Editing a minibinder against a Flavobacterium peptidase M23

The binder covers a helical stretch of peptidase M23 from Flavobacterium, a surface that is mostly polar and rich in lysine toward one end. Every structure and every effect on binding described here is computed rather than measured.

Target sequence: MKLLLITIIALLSTLATNAQYSSAQRQMNAAVQMTRQQNLMYMQIQQQQLILQHNRNNTQTAEIKLSKEQRKTKKLEQKIIQLTEEKANLEITKNNLKTSDDNKLAKNITKTEEKITKAKTKLETSETKIKTYEAEIEKLRVDREALTKKQEEEKELKKEEKELKIKQKEAKKESKKN

Starting binder, 75 residues: SRKIIREFIKLAEKANGDDEPNPAVIRLRRLLRDGNDDDEEVADTMIEAIENVKDPEVAQEMRRLLLEFLQEADA

Predicted structure:
């Protein structure tokens, strides 16, 4: 934002220093400068619209990423519940048997514990991604609001300038009559 | 679901034209060929493909297909 403003100020300063001395040359330079100012305004409007379009696309993509990750967390939570019940059933079976099958059953309990740990790790990673996507969506919203507010302020300034020019024209007309 | 993925790939390749192939689309083709039923990995690859598309209208249609894929995966 600050770099864009500095660039625009530098361009306007450069245009102002190219004025010429002859009366005919001055009128032609003023017309060229007015055309350049109009072109700069159109370029700024187009750039603002491209920024808003990119912001909308990025917001929509981030919202899909968030929705997908929320679905993933729900599935992981359900998987952890299922695996915890499976482990509990295996532990009940082990306590009831007290047999030579302890090695196989202990191996299955350990496998189930490993699956629970992996699922909990994936859940933590997914929850971190959710926070990242939420922050990105909020930043995009703030950026969008800031640009819209800037556009409204520029509109109001332009309206005030137009009203001032009309009043100056009317005052000049009245002065000439008298 | 495979139908949605094929339509997605077709759209992405049409938009890419003669440009260098999208690596995410190549990976998505590999996932489809290998019969990968990890919907999460497929969806992640589809998202990556969308992020590499320059045309906003194509990106919008690709997002629509991804939403259809996610809805079918939830069924």
């Amino acid at each position: 934002m600050k770099l864009l403003l500095i660039t625009i100020i530098a361009l306007l300063s450069t245009l102002a220093t190219n004025a010429q001395y002859s009366s005919a040359q001055r009128q032609m330079n003023a017309a060229v400068q007015m055309t350049r100012q109009q072109n700069l305004m159109y370029m700024q409007i187009q750039q603002q619209q491209l920024i808003l379009q990119h912001n909308r696309n990025n917001t929509q993509t981030a919202e899909i990423k968030l929705s997908k990750e929320q679905r993933k967390t729900k599935k992981l939570e359900q998987k952890i519940i299922q695996l915890t019940e499976e482990k509990a059933n295996l532990e009940i079976t082990k306590n009831n048997l007290k047999t030579s099958d302890d090695n196989k059953l202990a191996k299955n309990i350990t496998k189930t514990e490993e699956k629970i740990t992996k699922a909990k790790t994936k859940l933590e990673t997914s929850e971190t991604k959710i926070k990242t996507y939420e922050a990105e969506i909020e930043k995009l919203r703030v950026d969008r609001e800031a640009l819209t507010k800037k556009q409204e302020e520029e509109k109001e300034l332009k309206k005030e300038e137009k009203e001032l020019k009309i009043k100056q024209k009317e005052a000049k007309k009245e002065s000439k009559k008298n | 679901s495979r139908k949605i993925i094929r339509e997605f790939i077709k759209l992405a390749e049409k938009a890419n034209g003669d440009d260098e192939p999208n690596p995410a689309v190549i990976r998505l083709r590999r996932l489809l060929r290998d019969g990968n039923d990890d919907d999460e990995e497929v969806a992640d690859t589809m998202i990556e493909a969308i992020e590499n598309v320059k045309d906003p209208e194509v990106a919008q249609e690709m997002r629509r297909l991804l939403l259809e894929f996610l809805q079918e995966a939830d069924a």

The binder meets the target mainly through its third and fourth helices and the loop between them. Each mutant is compared with the parent sequence, meaning the best design so far. All edits are to the binder.

Problem: What does E40H, in the third helix, do to the starting design?

Solution: The mutant is predicted to bind far worse. E40 packs against the target's K72 and forms a salt bridge with it, despite the like charge of target E69 nearby. Histidine lacks the negative charge, which may explain why no reliable complex emerges.

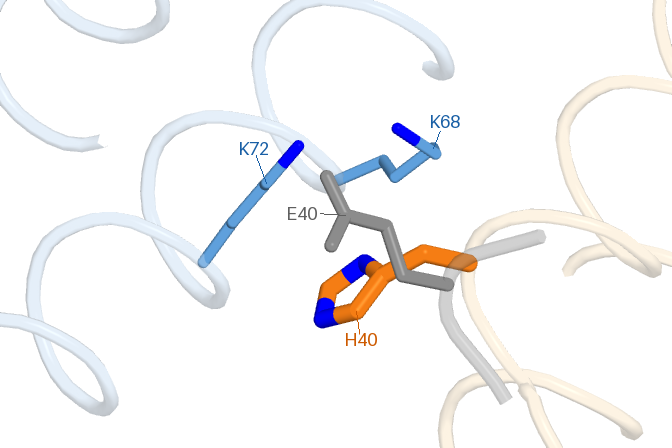
E40H near target K68 and K72, with the old side chain gray, the new one orange and target residues blue. Only one of the repeated predictions is pictured each time, with dashes for its possible hydrogen bonds; some don't hold up in repeat predictions, and the text doesn't count them.

Problem: How does E51D, later in the same helix, fare?

Solution: Predicted binding is sharply reduced, and the binder's placement becomes uncertain. E51 forms a salt bridge with target K65. Aspartate keeps the charge but is one carbon shorter, so it probably reaches the lysine less easily.

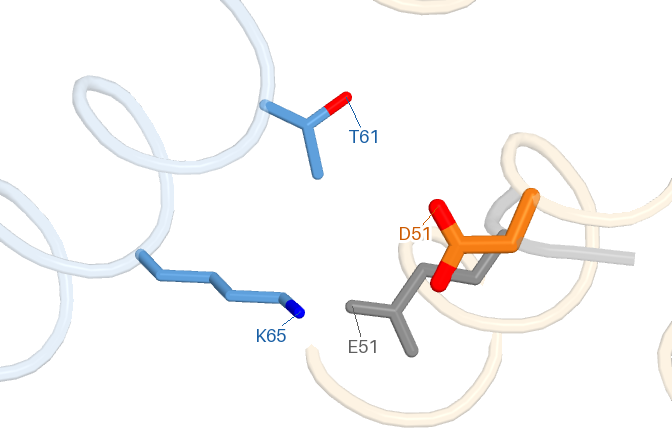
E51D beside target T61 and K65.

Problem: What follows from Q71D, in the fourth helix?

Solution: The modelled interaction gets much stronger. The binder's Q71 only grazes the target's R71, whereas aspartate forms a salt bridge with it. Binder L70 also gains packing and a backbone hydrogen bond with that arginine. Pairing the positive charge seems to secure this end of the helix, and the mutant becomes the parent sequence.

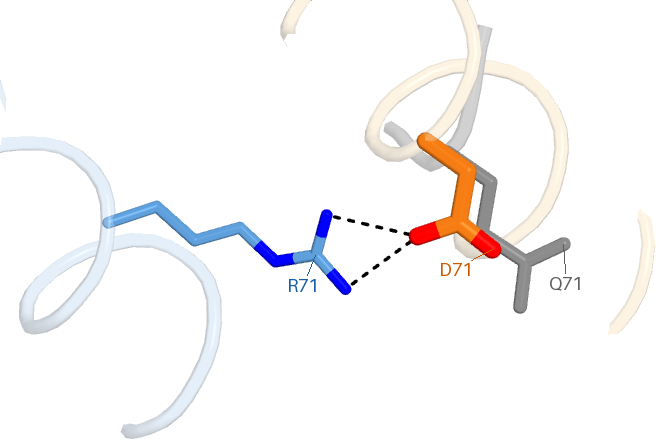
Q71D beside target R71.

Problem: What is the joint effect of E40Q, E51D, L70I and A73Q?

Solution: This mutant underperforms badly in silico, with no dependable structure for the complex. It removes the charge facing target K72, shortens the acid facing K65 and reshapes the leucine lying against K68 and R71. Binder A73 hardly meets target K75. E51D was damaging alone and may be explanation enough.

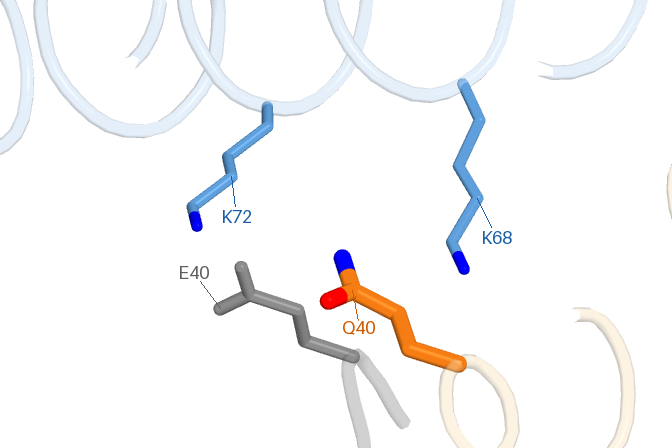
E40Q near target K68 and K72.

Problem: How do E40K, R63D, L70K and D71N compare with the parent sequence?

Solution: They are expected to hurt greatly, and the binding mode is unresolved. The acids paired with target K72 and R71 disappear, and the new lysines would face an already positive surface. Also gone is binder R63, which hydrogen-bonds to target N57, Q60 and T61 and packs against Q60 and I64. No single edit can be blamed.

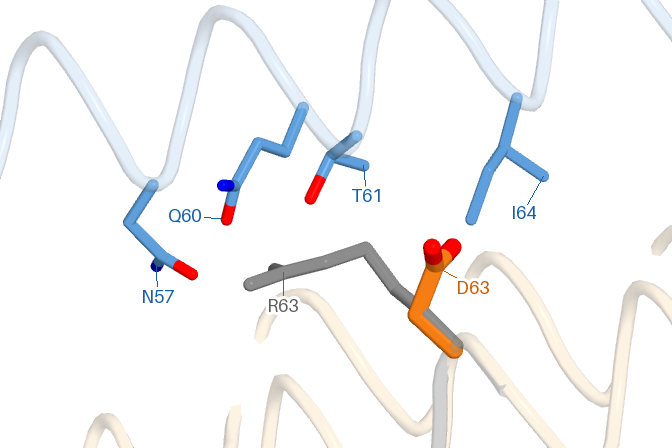
R63D laid onto the earlier design's pose, near target N57, Q60, T61 and I64.

Problem: What about E40Q, P56Q, R63D and D71Y?

Solution: Predicted binding again falls steeply, leaving no trustworthy arrangement to inspect. The mutant gives up the same acids and arginine, plus the loop proline resting on target Q53. Neutral glutamine and tyrosine cannot form salt bridges, a likely part of the cost.

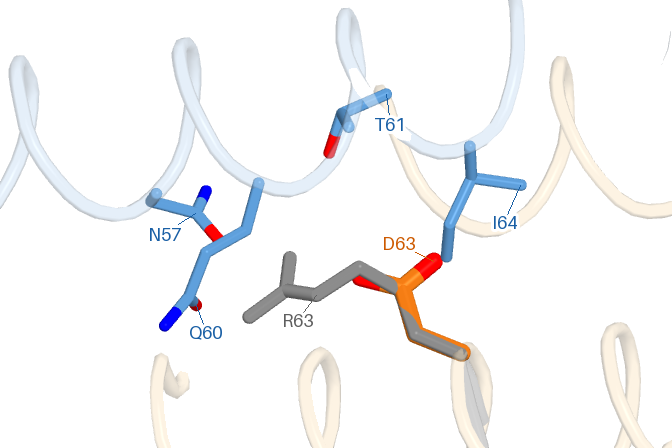
R63D overlaid on the earlier design's pose, with target N57, Q60, T61 and I64.

Problem: Where do A43D, R63H, L67Q and L70F lead?

Solution: The modelled interaction gets far weaker, and the binder finds no convincing position. In the parent sequence, A43 and L70 lie against target K68, while R63 and L67 lie against target I64. Making A43 and L67 polar while putting rings at 63 and 70 plausibly spoils that fit, though the effects cannot be separated.

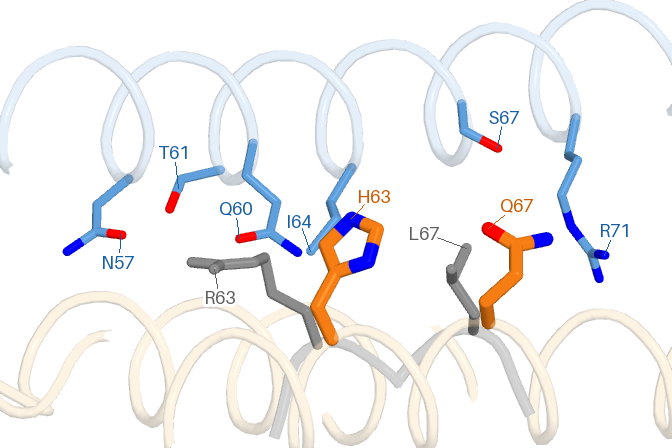
R63H and L67Q near target N57, Q60, T61, I64, S67 and R71.

Problem: What happens with L32Y, Q60R, R63N and L67E?

Solution: The mutant is predicted to bind much worse. Position 32, in the second helix, stays clear of the target, and position 60 only brushes it. N63 hydrogen-bonds to target T61 and the backbone of N57, and E67 to target Q60, while both still touch I64. However, binder L70 loses its packing on target K68 and its hydrogen bond to R71, which may outweigh gains elsewhere.

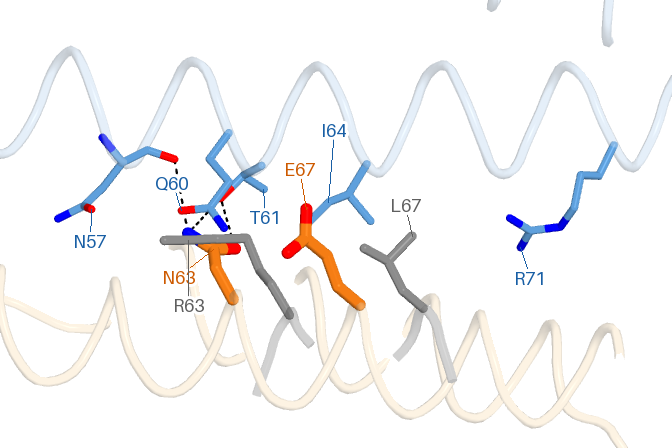
R63N and L67E with target N57, Q60, T61, I64 and R71.

Problem: How does I47F, in the third helix, affect the design?

Solution: It is expected to hurt severely, and the complex can no longer be modelled with confidence. I47 packs against target K65, whose side chain is hydrocarbon for most of its length. A phenyl ring may be too bulky for that space.

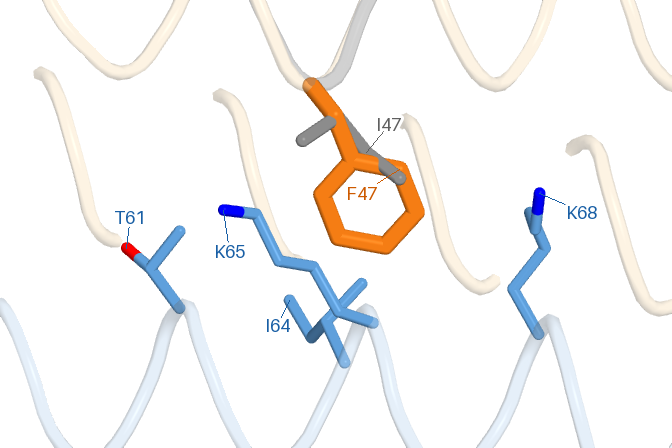
I47F laid onto the earlier design's pose, near target T61, I64, K65 and K68.

Problem: What does R63N do alone?

Solution: It underperforms by a wide margin in silico. Asparagine hydrogen-bonds to target T61 and the N57 backbone, but loses arginine's hydrogen bond to target Q60 and its packing on I64. Binder P56 gains target L50 and H54, and binder E40 pairs with K68, while binder L70 loses its hold on K68 and its hydrogen bond to R71. The shorter side chain appears to shift the binder unfavorably in this setting.

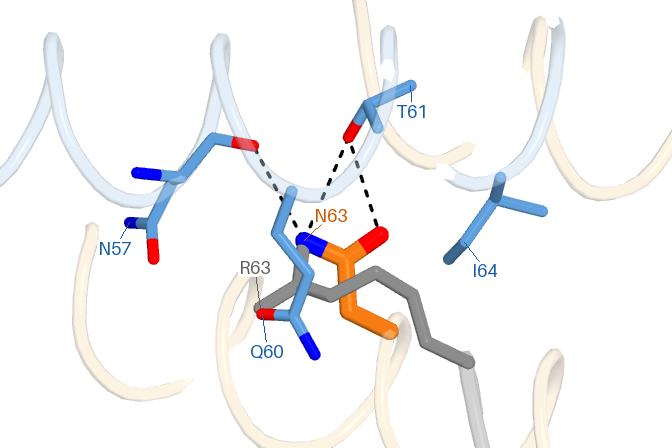
R63N among target N57, Q60, T61 and I64.

Problem: What comes of P56V, in the loop?

Solution: Predicted binding is essentially unchanged. Valine, small and nonpolar like proline, keeps the packing on target Q53 and adds N57, while binder L70 loses its hydrogen bond to target R71. These changes may offset each other. The parent sequence keeps its proline.

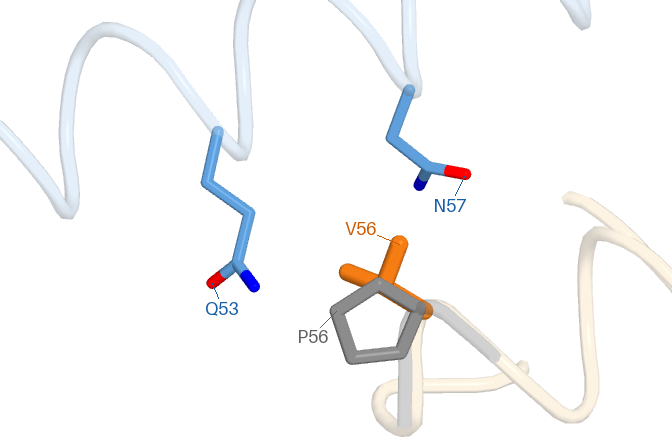
P56V beside target Q53 and N57.

Problem: How do P56V, Q60A, R63N and L66I perform together?

Solution: The modelled interaction gets weaker. V56 lies against target L50, Q53 and H54, and its backbone hydrogen-bonds to N57. A60 makes little contact, and I66 touches target I64 as leucine did. N63 packs on target Q60, T61 and I64, but binder L70 suffers the same losses as with R63N alone. The milder drop hints that the other edits partly compensate.

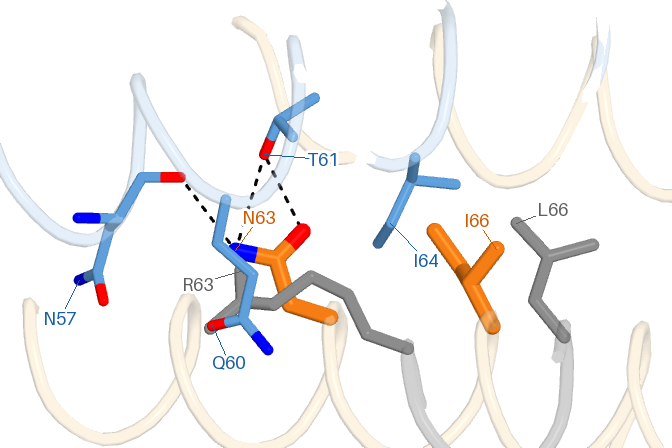
R63N and L66I near target N57, Q60, T61 and I64.

Problem: What is the effect of D71E?

Solution: Predicted binding is greatly reduced. Aspartate's salt bridge to target R71 vanishes, and glutamate makes no lasting contact. Since glutamine also did poorly here, the site seems to need both negative charge and a short side chain.

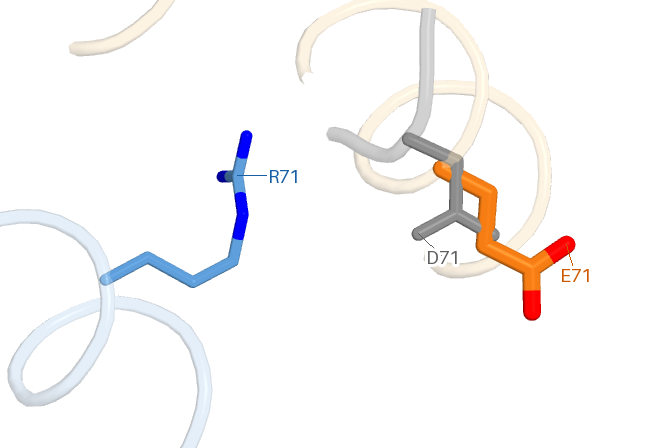
D71E beside target R71.

Problem: How do E40Y, R63K, L70I and D74Y fare?

Solution: The mutant is predicted to bind far worse, with no clear binding mode. Tyrosines replace the acids that pair with target K72, R71 and K75, probably a heavy loss. Lysine also offers fewer hydrogen-bond donors than R63, and isoleucine alters the shape facing target K68 and R71.

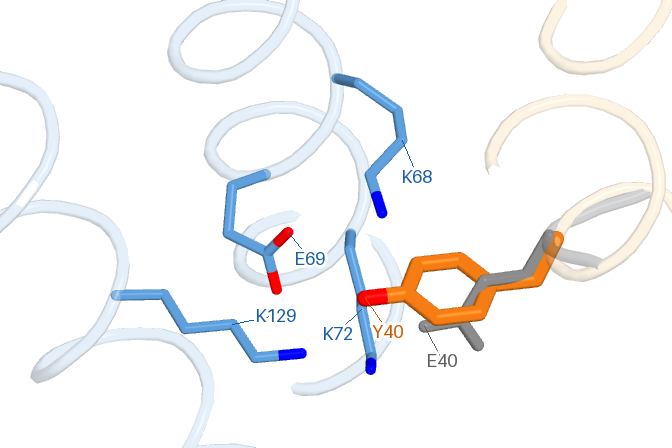
E40Y laid onto the earlier design's pose, near target K68, E69, K72 and K129.

Problem: What does E40L do?

Solution: It is expected to hurt substantially. Leucine packs against target K68 and K72 but cannot form the salt bridge to K72. Binder A43 also loses target K68, and binder D74 its salt bridge to K75. Together with E40H, this suggests that packing cannot replace the charge at position 40.

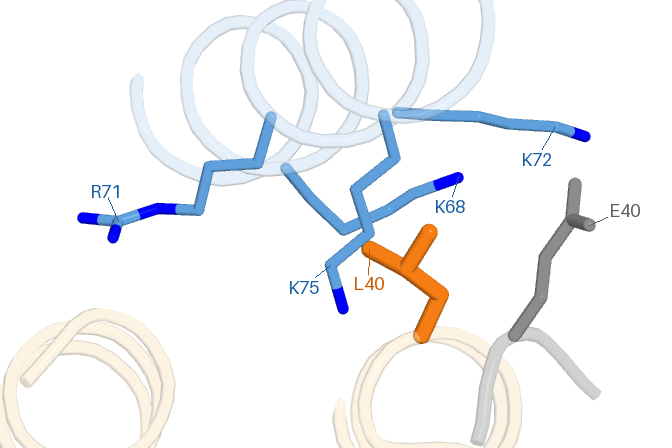
E40L with target K68, R71, K72 and K75.

Problem: How does F69Y, in the fourth helix, compare?

Solution: It underperforms in silico. Neither aromatic residue makes steady contact with the target, and the only interface change is that binder E40 is no longer close to target E69. The contacts do not explain this result.

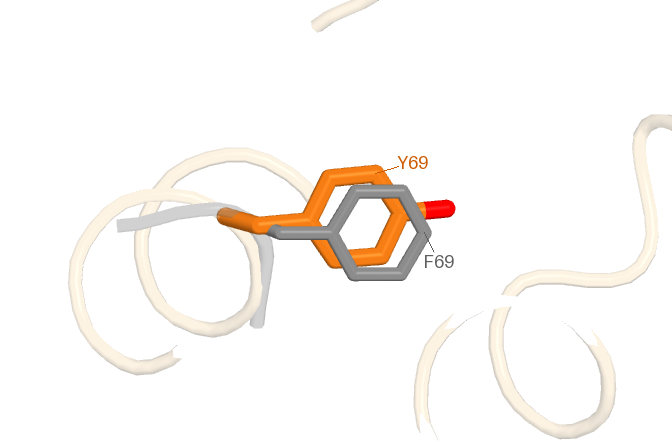
F69Y, with no target residue close enough to be drawn.

Problem: What results from A43L, A59H, Q60P and R63N?

Solution: Predicted binding is improved, and this mutant becomes the parent sequence. Where A59 only skimmed target N57, histidine packs on N57 and N58 and hydrogen-bonds to T61. P60 also rests on N57. N63 hydrogen-bonds to target Q60, T61 and the N57 backbone, and packs on T61 and I64. Binder P56 gains target L50 and H54, plus a backbone hydrogen bond to Q53.

L43, however, loses alanine's contact with target K68, and binder L70 loses its hydrogen bond to R71, though it keeps its packing. Because R63N alone was predicted to hurt, its value evidently depends on the accompanying edits. H59 and P60 may fill out the polar patch around it, but neither is tested alone.

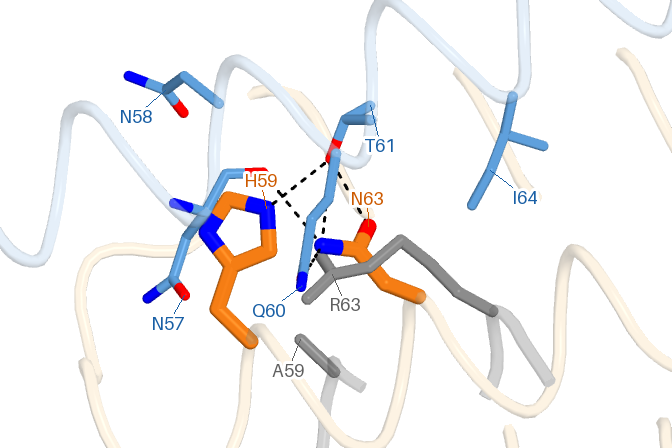
R63N and A59H among target N57, N58, Q60, T61 and I64.

Problem: What does L67H do to this parent sequence?

Solution: The modelled interaction gets much weaker, and the binder's position becomes doubtful. L67 packs on target I64, and a polar ring probably suits that hydrophobic side chain poorly. Glutamine and glutamate here also appeared in mutants that underperformed in silico, although alongside other edits.

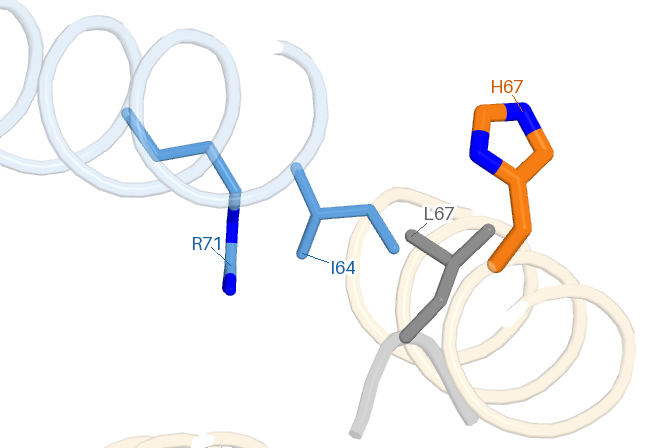
L67H near target I64 and R71.

The best design overall carries Q71D together with A43L, A59H, Q60P and R63N. It is predicted to bind far better than the starting design, through a confidently modelled interface.

Final binder: SRKIIREFIKLAEKANGDDEPNPAVIRLRRLLRDGNDDDEEVLDTMIEAIENVKDPEVHPEMNRLLLEFLDEADA

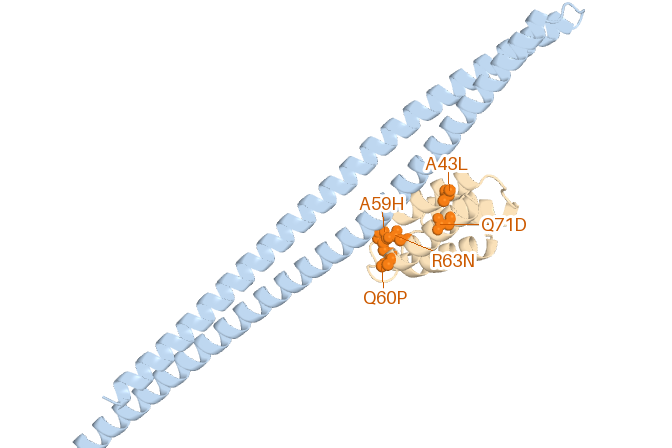
The final complex, with the target pale blue, the binder pale orange and side chains that differ from the start as orange spheres.

The predictions favor acids facing the target's basic residues: binder E40 for K72, D44 for K68, E51 for K65, D71 for R71, and D74 for R71 and K75. Length matters, with glutamate preferred at 51 and aspartate at 71. They also favor aliphatic packing, with binder I47 on target K65, L66 and L67 on I64, and L70 on S67, K68 and R71.

At the polar end, from target L50 to T61, the predictions favor proline or valine at binder position 56 and hydrogen bonding from position 63, using either arginine or asparagine accompanied by L43, H59 and P60. They argue against removing the acid at 40, swapping acid lengths at 51 or 71, placing phenylalanine at 47, histidine at 67 or tyrosine at 69, and introducing N63 on its own.